# Substitutions in a minibinder against a Burkholderiales DUF3168 protein

The target was a DUF3168 domain-containing protein from Burkholderiales, possibly a single domain of it. Its site spanned a helical stretch and neighbouring β-strands, mixing hydrophobic side chains, charged groups and exposed backbone.

Target sequence: MIEAIQARLRATVPALKLVGDAVGFQSAAERTPTVMPACYVITLGEKPSPNSLGNILIQQVQASIGVILVMRNLGDATGAKAQASIEALRGQVKDQIFGWVPKAGCEPLERGDSNLLAFRDGCVWWQDIYVTSFYDRSKQ

Starting binder, a 70-residue helical minibinder: SSADRLYEQAVSLLKEQGLSSEEAKEAVREAREAVKTYPRQEAFRILSEKYRGVNPNAISIVLFAAKEMQ

Predicted starting complex, target first:
């Protein structure tokens, strides 16, 4: 599922010069990335609901995905240009994945919380959370 | 303020991870202290070990945000 989202963003959002994962985010948080704009697509966890059907165990699972954008602040001292640029990049990502089915059996991605993470070292960092659900079935 | 919004967002993220409101607030408070005291890798290890039920990526985001709450 994460891999499908990453592949779609690489294919459909050319403004993103790098699409990375959780390891990439850890590195970028430690040391400012050299390739920008960058996007890190990471799982934030899964929340299964209790559900049991006779001799088959099936649970509905809600999955949360963090989409973290980082880009160079090309603006002025006020940061107005950086805010407008990150809003445009957020819109490009949203246009491609909001309402999109990331994997067969998943609900279309919907919006979760969104927030600015930082203005740091001349860069703006933004997080948009997306949510989906799917069913998980026992092989036993 | 920006710090207050970051705090509330971090608490909300941790509550979605299954922590109670009180547990989430404590975890954010600890994250803020950890980023003052330790390098990022050590702060991540400490918080991840204490909050094993929380996805490590959520811990990573909370620690990133905690540095901005200062």
């Amino acid at each position: 599922m994460i891999e499908a989202i990453q592949a779609r963003l690489r294919a459909t959002v050319p403004a993103l010069k790098l699409v990375g994962d959780a390891v990439g985010f850890q590195s970028a948080a430690e040391r400012t990335p050299t390739v920008m704009p960058a996007c890190y697509v990471i799982t934030l966890g899964e929340k299964p609901s209790p559900n049991s059907l006779g001799n088959i165990l099936i649970q509905q699972v809600q999955a949360s995905i963090g989409v973290i954008l980082v880009m160079r602040n090309l603006g002025d001292a006020t940061g107005a240009k950086a805010q407008a640029s990150i809003e445009a990049l957020r819109g490009q990502v949203k246009d491609q994945i909001f309402g999109w089915v990331p994997k067969a059996g998943c609900e279309p991605l919907e919006r979760g919380d969104s927030n600015l993470l930082a203005f740091r070292d001349g860069c703006v960092w933004w997080q948009d959370i997306y949510v989906t659900s799917f069913y998980d079935r026992s092989k036993q | 303020s920006s710090a207050d919004r970051l705090y509330e967002q971090a608490v909300s993220l941790l509550k979605e991870q299954g922590l109670s409101s009180e547990e989430a607030k404590e975890a954010v408070r600890e994250a803020r202290e950890a980023v003052k005291t330790y390098p990022r890798q050590e702060a991540f290890r400490i918080l991840s070990e204490k909050y094993r039920g929380v996805n490590p990526n959520a811990i990573s985001i909370v620690l990133f945000a905690a540095k901005e709450m200062q």

All structures and outcomes here were computed, and none was measured experimentally. Each mutant was made from the best design so far, called the template, and compared with it.

## I61G

Binder Ile61, on helix 4, lay against the target's Phe25, Ile42, Ile68 and Gln127. The mutant was predicted to bind far more weakly than the template, and could not be placed reliably on the target. Glycine probably emptied a hydrophobic pocket, and may also have loosened the helix.

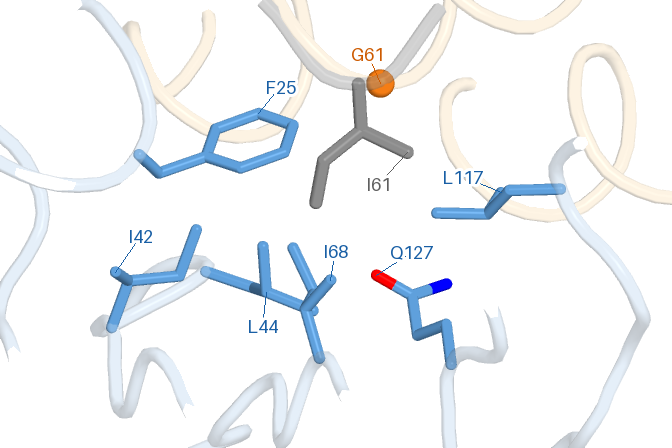
I61G overlaid on the template's pose near target Phe25, Ile42, Ile68 and Gln127, with the old side chain gray, the new one orange and target residues blue. Each close-up shows one of several predicted models, with close polar atoms joined by dashes; the description keeps to bonds found in a majority of the models.

## F64Y

Binder Phe64, a turn further along, nestled among the target's Phe25, Ala29, Leu117, Ala118, Arg120 and Trp125, with a backbone hydrogen bond to Arg120. Given F64Y, the binder was expected to bind much worse. No dependable binding mode emerged. The added hydroxyl may have been hard to accommodate in this largely nonpolar recess.

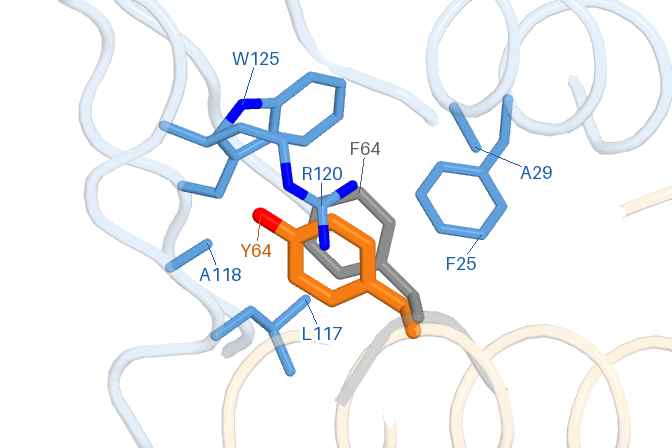
F64Y overlaid on the template's pose, with target Phe25, Leu117, Arg120 and Trp125.

## E16R/S60F

On binder helix 1, Glu16 formed a salt bridge with target Lys47. On helix 4, Ser60 touched target Phe25 and hydrogen-bonded to Gln26. The pair rendered the binder more potent in the prediction, and this mutant became the template.

Phe60 covered target Phe25, Gln26 and Ala29, while Arg16 only grazed Gln62, Ser64 and Val131. Binder Arg40 traded its hydrogen bond to target Gln26 for a salt bridge with Glu30, and binder Ile61 lost contact with target Ile42. Burying more of the target helix under an aromatic ring plausibly helped, but neither substitution was tested alone.

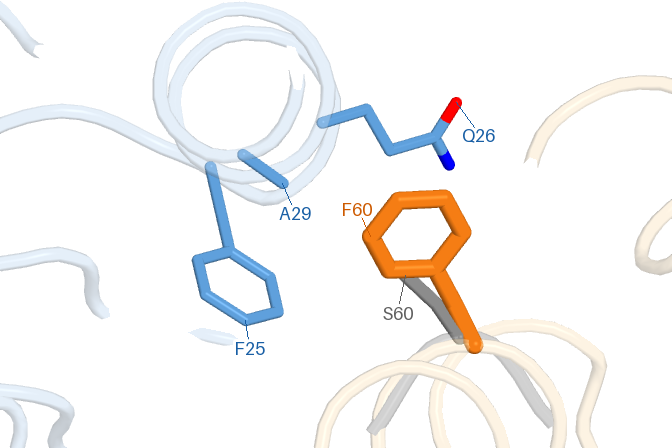
S60F beside target Phe25, Gln26 and Ala29.

## Q9N/E68D

Binder Gln9, on helix 1, rested on target Asn115, and binder Glu68, on helix 4, rested on target Ala118. With both shortened by one methylene, modelled binding improved, and the pair was carried forward.

Asn9 still met Asn115, and Asp68 formed a salt bridge with target Arg120, a link Glu68 had made in the starting design but not in the template. Three binder residues gained partners: Leu6 reached target Leu116, Ile61 reached Leu117, and Arg16 paired with Asp113. Shorter side chains may have let the helices settle against this strand, though their separate contributions were unknown.

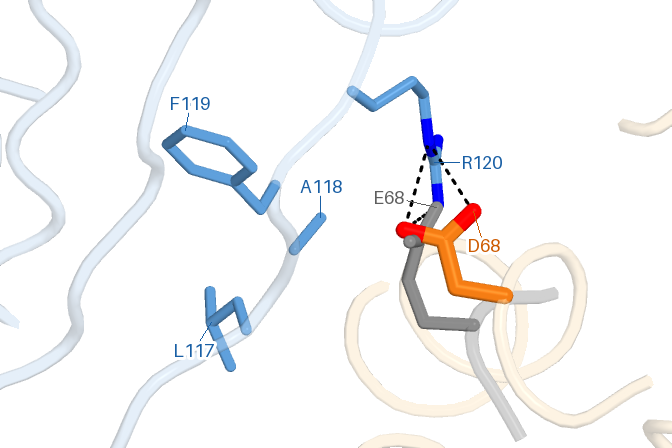
E68D with target Leu117, Ala118, Phe119 and Arg120.

## Q17Y/A58D

Binder Gln17, on helix 1, hydrogen-bonded to the backbone of target Leu44, a residue that Ala58 on helix 4 just brushed. Against the template, this mutant lost heavily on predicted affinity.

Tyr17 kept the hydrogen bond, and Asp58 remained marginal. Binder Arg16 left its salt bridge with target Asp113 for contacts with Ser64 and Ile129. That shift, or a carboxylate beside a leucine, could have been costly, but the contacts did not clearly explain so large a drop.

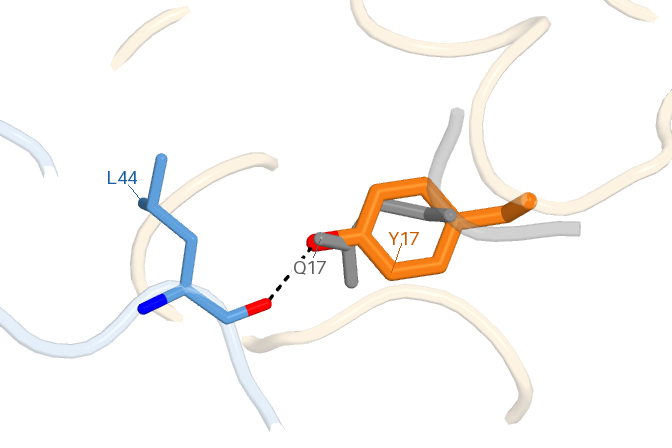
Q17Y next to target Leu44.

## N57L/F64V

Binder Asn57, early in helix 4, lay on target Ile42 and hydrogen-bonded to the Thr43 backbone, while Phe64 filled the recess between target Phe25 and Trp125. The mutant was computed to bind far more weakly, and no trustworthy complex was obtained. Leucine could not supply a side-chain hydrogen bond, and valine offered much less surface than phenylalanine, so either might have been responsible.

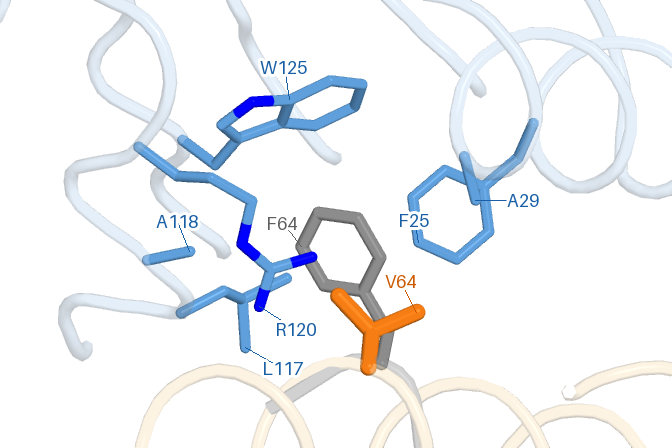
F64V overlaid on the template's pose, with target Phe25, Leu117, Arg120 and Trp125.

## F44R/F64Y

Binder Phe44, on helix 3, only skimmed target Gln26, whereas Phe64 sat against Phe25, Trp125 and their neighbours. Given these substitutions, the binder was predicted to bind much worse.

Arg44 stayed peripheral. Tyr64 kept most of the old contacts and hydrogen-bonded to Trp125, but no longer packed against Leu117. Since F64Y alone had also fared badly on the earlier template, tyrosine was the likelier culprit, although losing Phe44 might have disturbed the binder's own packing.

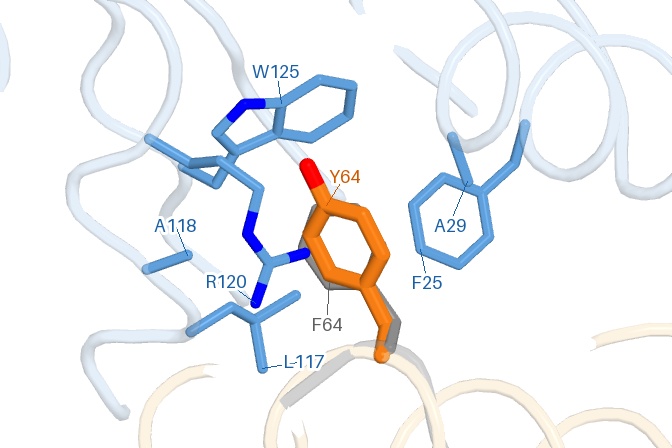
F64Y among target Phe25, Ala29, Leu117, Arg120 and Trp125.

## Q41K

Binder Gln41, on helix 3, made glancing contact with target Gln26. Q41K left the binder about equally potent in the model and was not kept. Lys41 found no lasting partner, suggesting that this rim position contributed little.

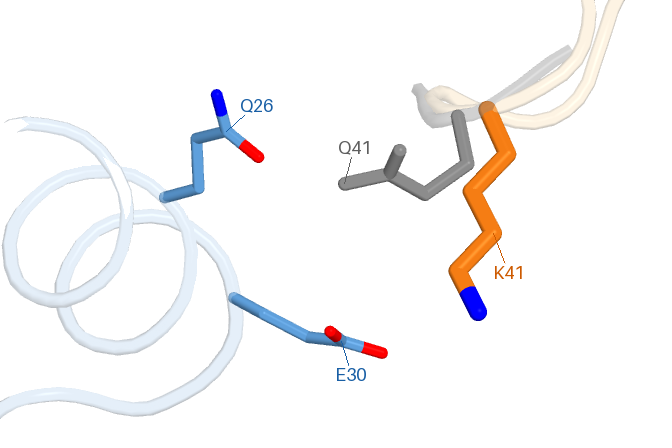
Q41K near target Gln26 and Glu30.

## N57Y

Binder Asn57 bridged target Ile42 and the Thr43 backbone. When tyrosine was introduced, predicted binding weakened sharply.

Tyr57 touched target Ala22 and Ile42 but made no bond to Thr43. Binder Asn55 gained a hydrogen bond to the target's Leu44 backbone, while binder Arg40 stopped packing against target Ala29. This single substitution suggested that a small amide fitted to the strand's backbone mattered more here than added bulk.

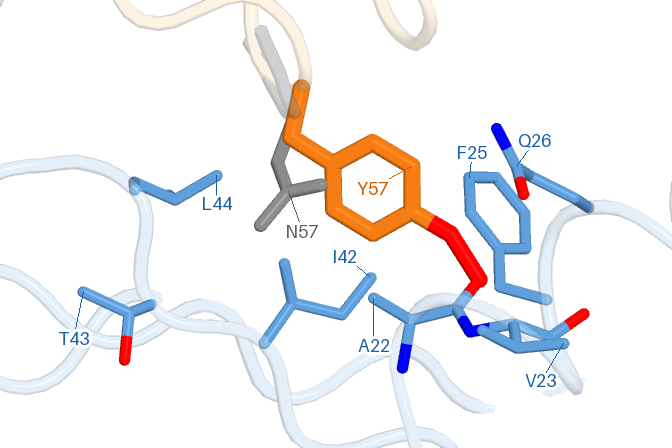
N57Y with target Ala22, Ile42, Thr43 and Leu44.

## R40Q/A58V

Binder Arg40, on helix 3, lay over target Ala29 and Glu30, hydrogen-bonding to the former's backbone and forming a salt bridge with the latter. It also sat near the like-charged target Arg120. Binder Ala58 brushed target Leu44. The mutant roughly tied on predicted affinity, so the template stood.

Gln40 bonded to the target's Gln26 backbone and still touched Glu30. Val58 packed against Leu44, and binder Lys67 against target Arg120. Extra packing and reduced repulsion may have offset the lost salt bridge.

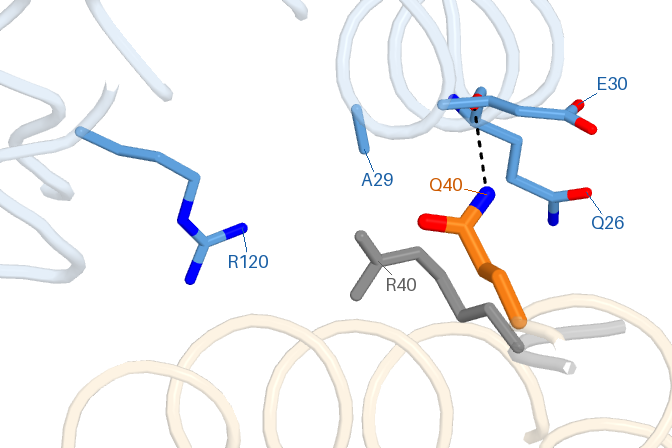
R40Q with target Gln26, Ala29, Glu30 and Arg120.

## N55Q/D68P

Binder Asn55, in the loop before helix 4, rested on target Leu44 and Gly45, and Asp68 paired with target Arg120. The mutant was predicted to bind more weakly than the template.

Gln55 kept the same partners, and binder Ile61 regained target Ile42, but Pro68 had no steady contact. Losing the salt bridge and putting proline in the helix's end seemed the likelier causes, though neither substitution was isolated.

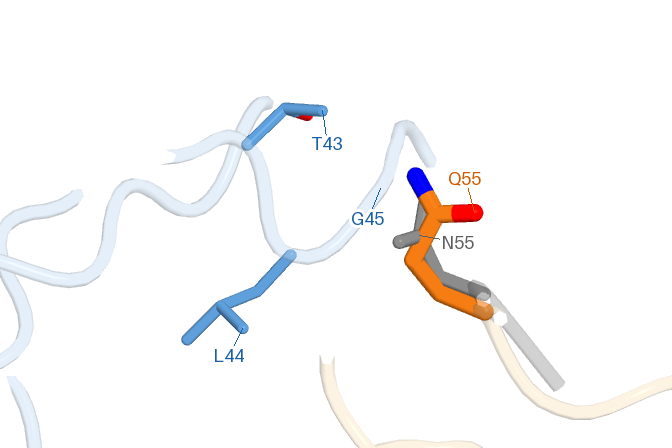
N55Q beside target Thr43, Leu44 and Gly45.

## N57E/D68I

Binder Asn57 and Asp68 tied opposite ends of helix 4 to the target's Thr43 backbone and Arg120. Given this pair, the binder was expected to bind far worse, and its position on the target was left uncertain. Glutamate lacked asparagine's hydrogen-bond donor and isoleucine could not form a salt bridge, so both links were probably lost.

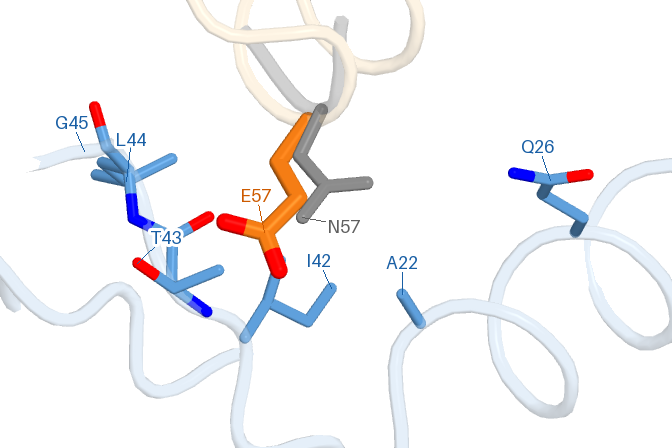
N57E overlaid on the template's pose, near target Ile42, Thr43 and Leu44.

## S21E

Binder Ser21, on helix 2, had no persistent contact with the target. S21E left predicted potency essentially unchanged and was not retained. Glu21 likewise found no partner, as expected for a position away from the interface.

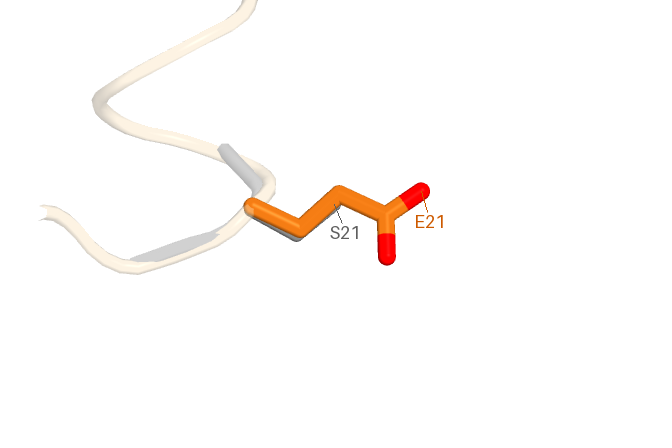
S21E, with no target residue close enough to be drawn.

## A65S

Binder Ala65, on helix 4, lightly touched target Leu117 and Arg120. When serine was introduced, computed binding improved, and the mutant became the template.

Ser65 hydrogen-bonded to the Leu117 backbone. As the only substitution, it accounted for the gain, probably because its hydroxyl satisfied an exposed backbone group while adding little bulk.

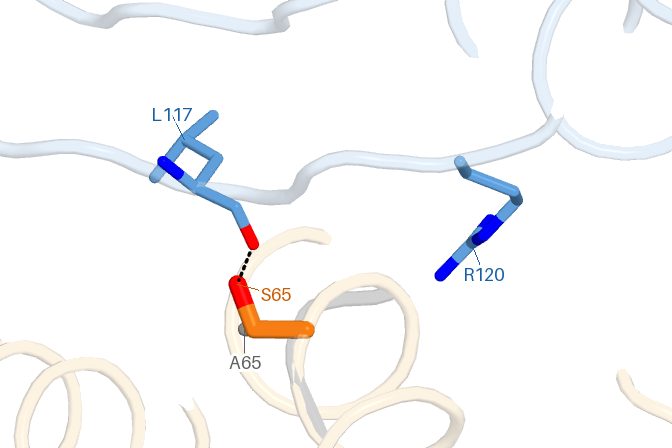
A65S beside target Leu117 and Arg120.

## I61F

Binder Ile61 now sat against target Phe25, Ile68 and Leu117. Against the template, I61F lost by a wide margin on predicted affinity.

Phe61 kept Phe25 and Ile68 and reached Ile42, Leu44 and Gln127, but gave up Leu117. Touching more residues did not mean a better fit. Together with the glycine result, this suggested a pocket that needed filling but suited a branched aliphatic group better than a ring.

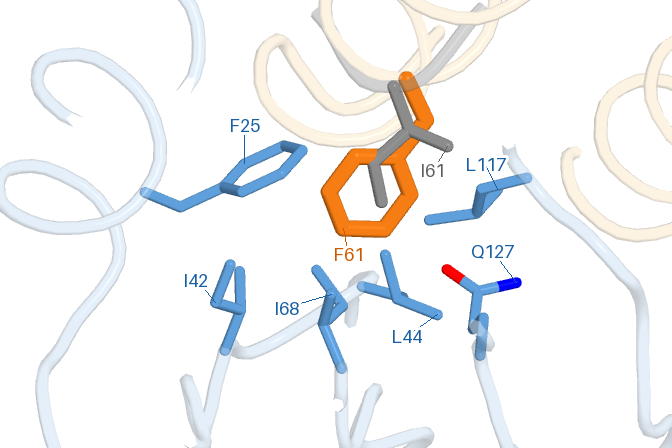
I61F among target Phe25, Ile42, Leu44, Ile68, Leu117 and Gln127.

## R16K/K67S

Binder Arg16 lay against target Asp113 in a salt bridge, and Lys67, on helix 4, grazed target Arg120. Mutant and template were predicted to bind about equally, and the template was kept.

Lys16 dropped the Asp113 pairing and made a backbone hydrogen bond with target Lys47, while Ser67 remained marginal. The salt bridge therefore appeared replaceable, at least in this combination.

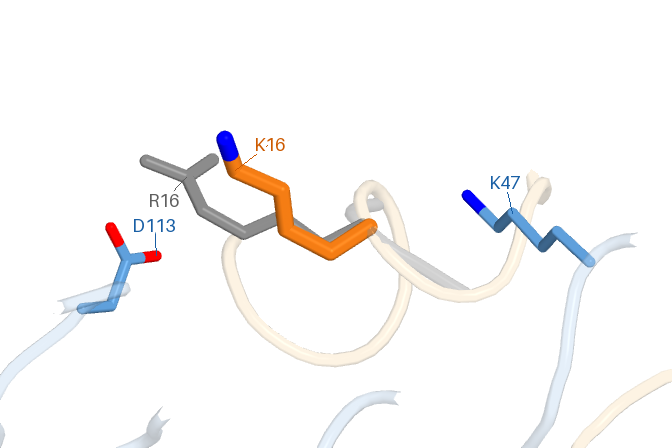
R16K with target Lys47 and Asp113.

## The final design

The best design carried Q9N/E16R/S60F/A65S/E68D. It was predicted to bind far better than the starting binder, with a confidently modelled interface.

Final sequence: SSADRLYENAVSLLKRQGLSSEEAKEAVREAREAVKTYPRQEAFRILSEKYRGVNPNAIFIVLFSAKDMQ

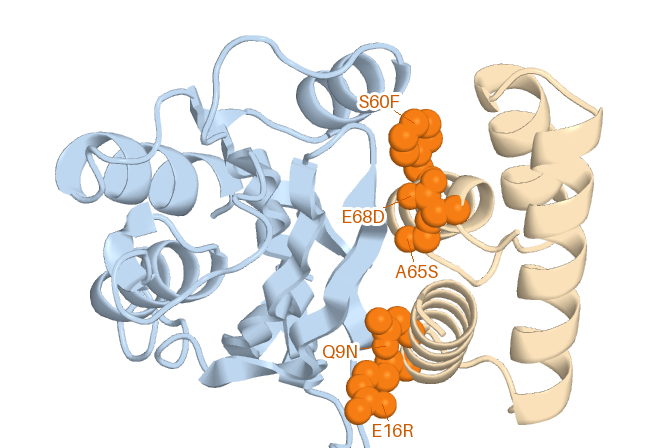
The final complex, with the target pale blue, the binder pale orange and side chains that differ from the start as orange spheres.

## What the target wants

The predictions favored an interface carried by binder helix 4. Its hydrophobic centre was Ile61 against target Phe25, Ile68 and Leu117, and Phe64 between target Phe25 and Trp125. Phe60 extended this patch over the target helix, although it arrived as part of a pair.

Around that centre, the models favored short polar side chains: binder Asn57 at the target's Thr43 backbone, Ser65 at the Leu117 backbone and, less certainly, Asp68 at Arg120. Helix 1 added Leu6 against target Leu116 and Leu117, with Asn9, Ser12 and Gln17 hydrogen-bonding to Leu116, Asp113 and Leu44, respectively. Binder positions 16, 21, 40, 41 and 67 appeared more tolerant.

The predictions argued against glycine or phenylalanine at binder position 61, tyrosine at 64 and tyrosine at 57. Paired substitutions also cast doubt on valine at 64, leucine or glutamate at 57, proline or isoleucine at 68, and Tyr17 with Asp58.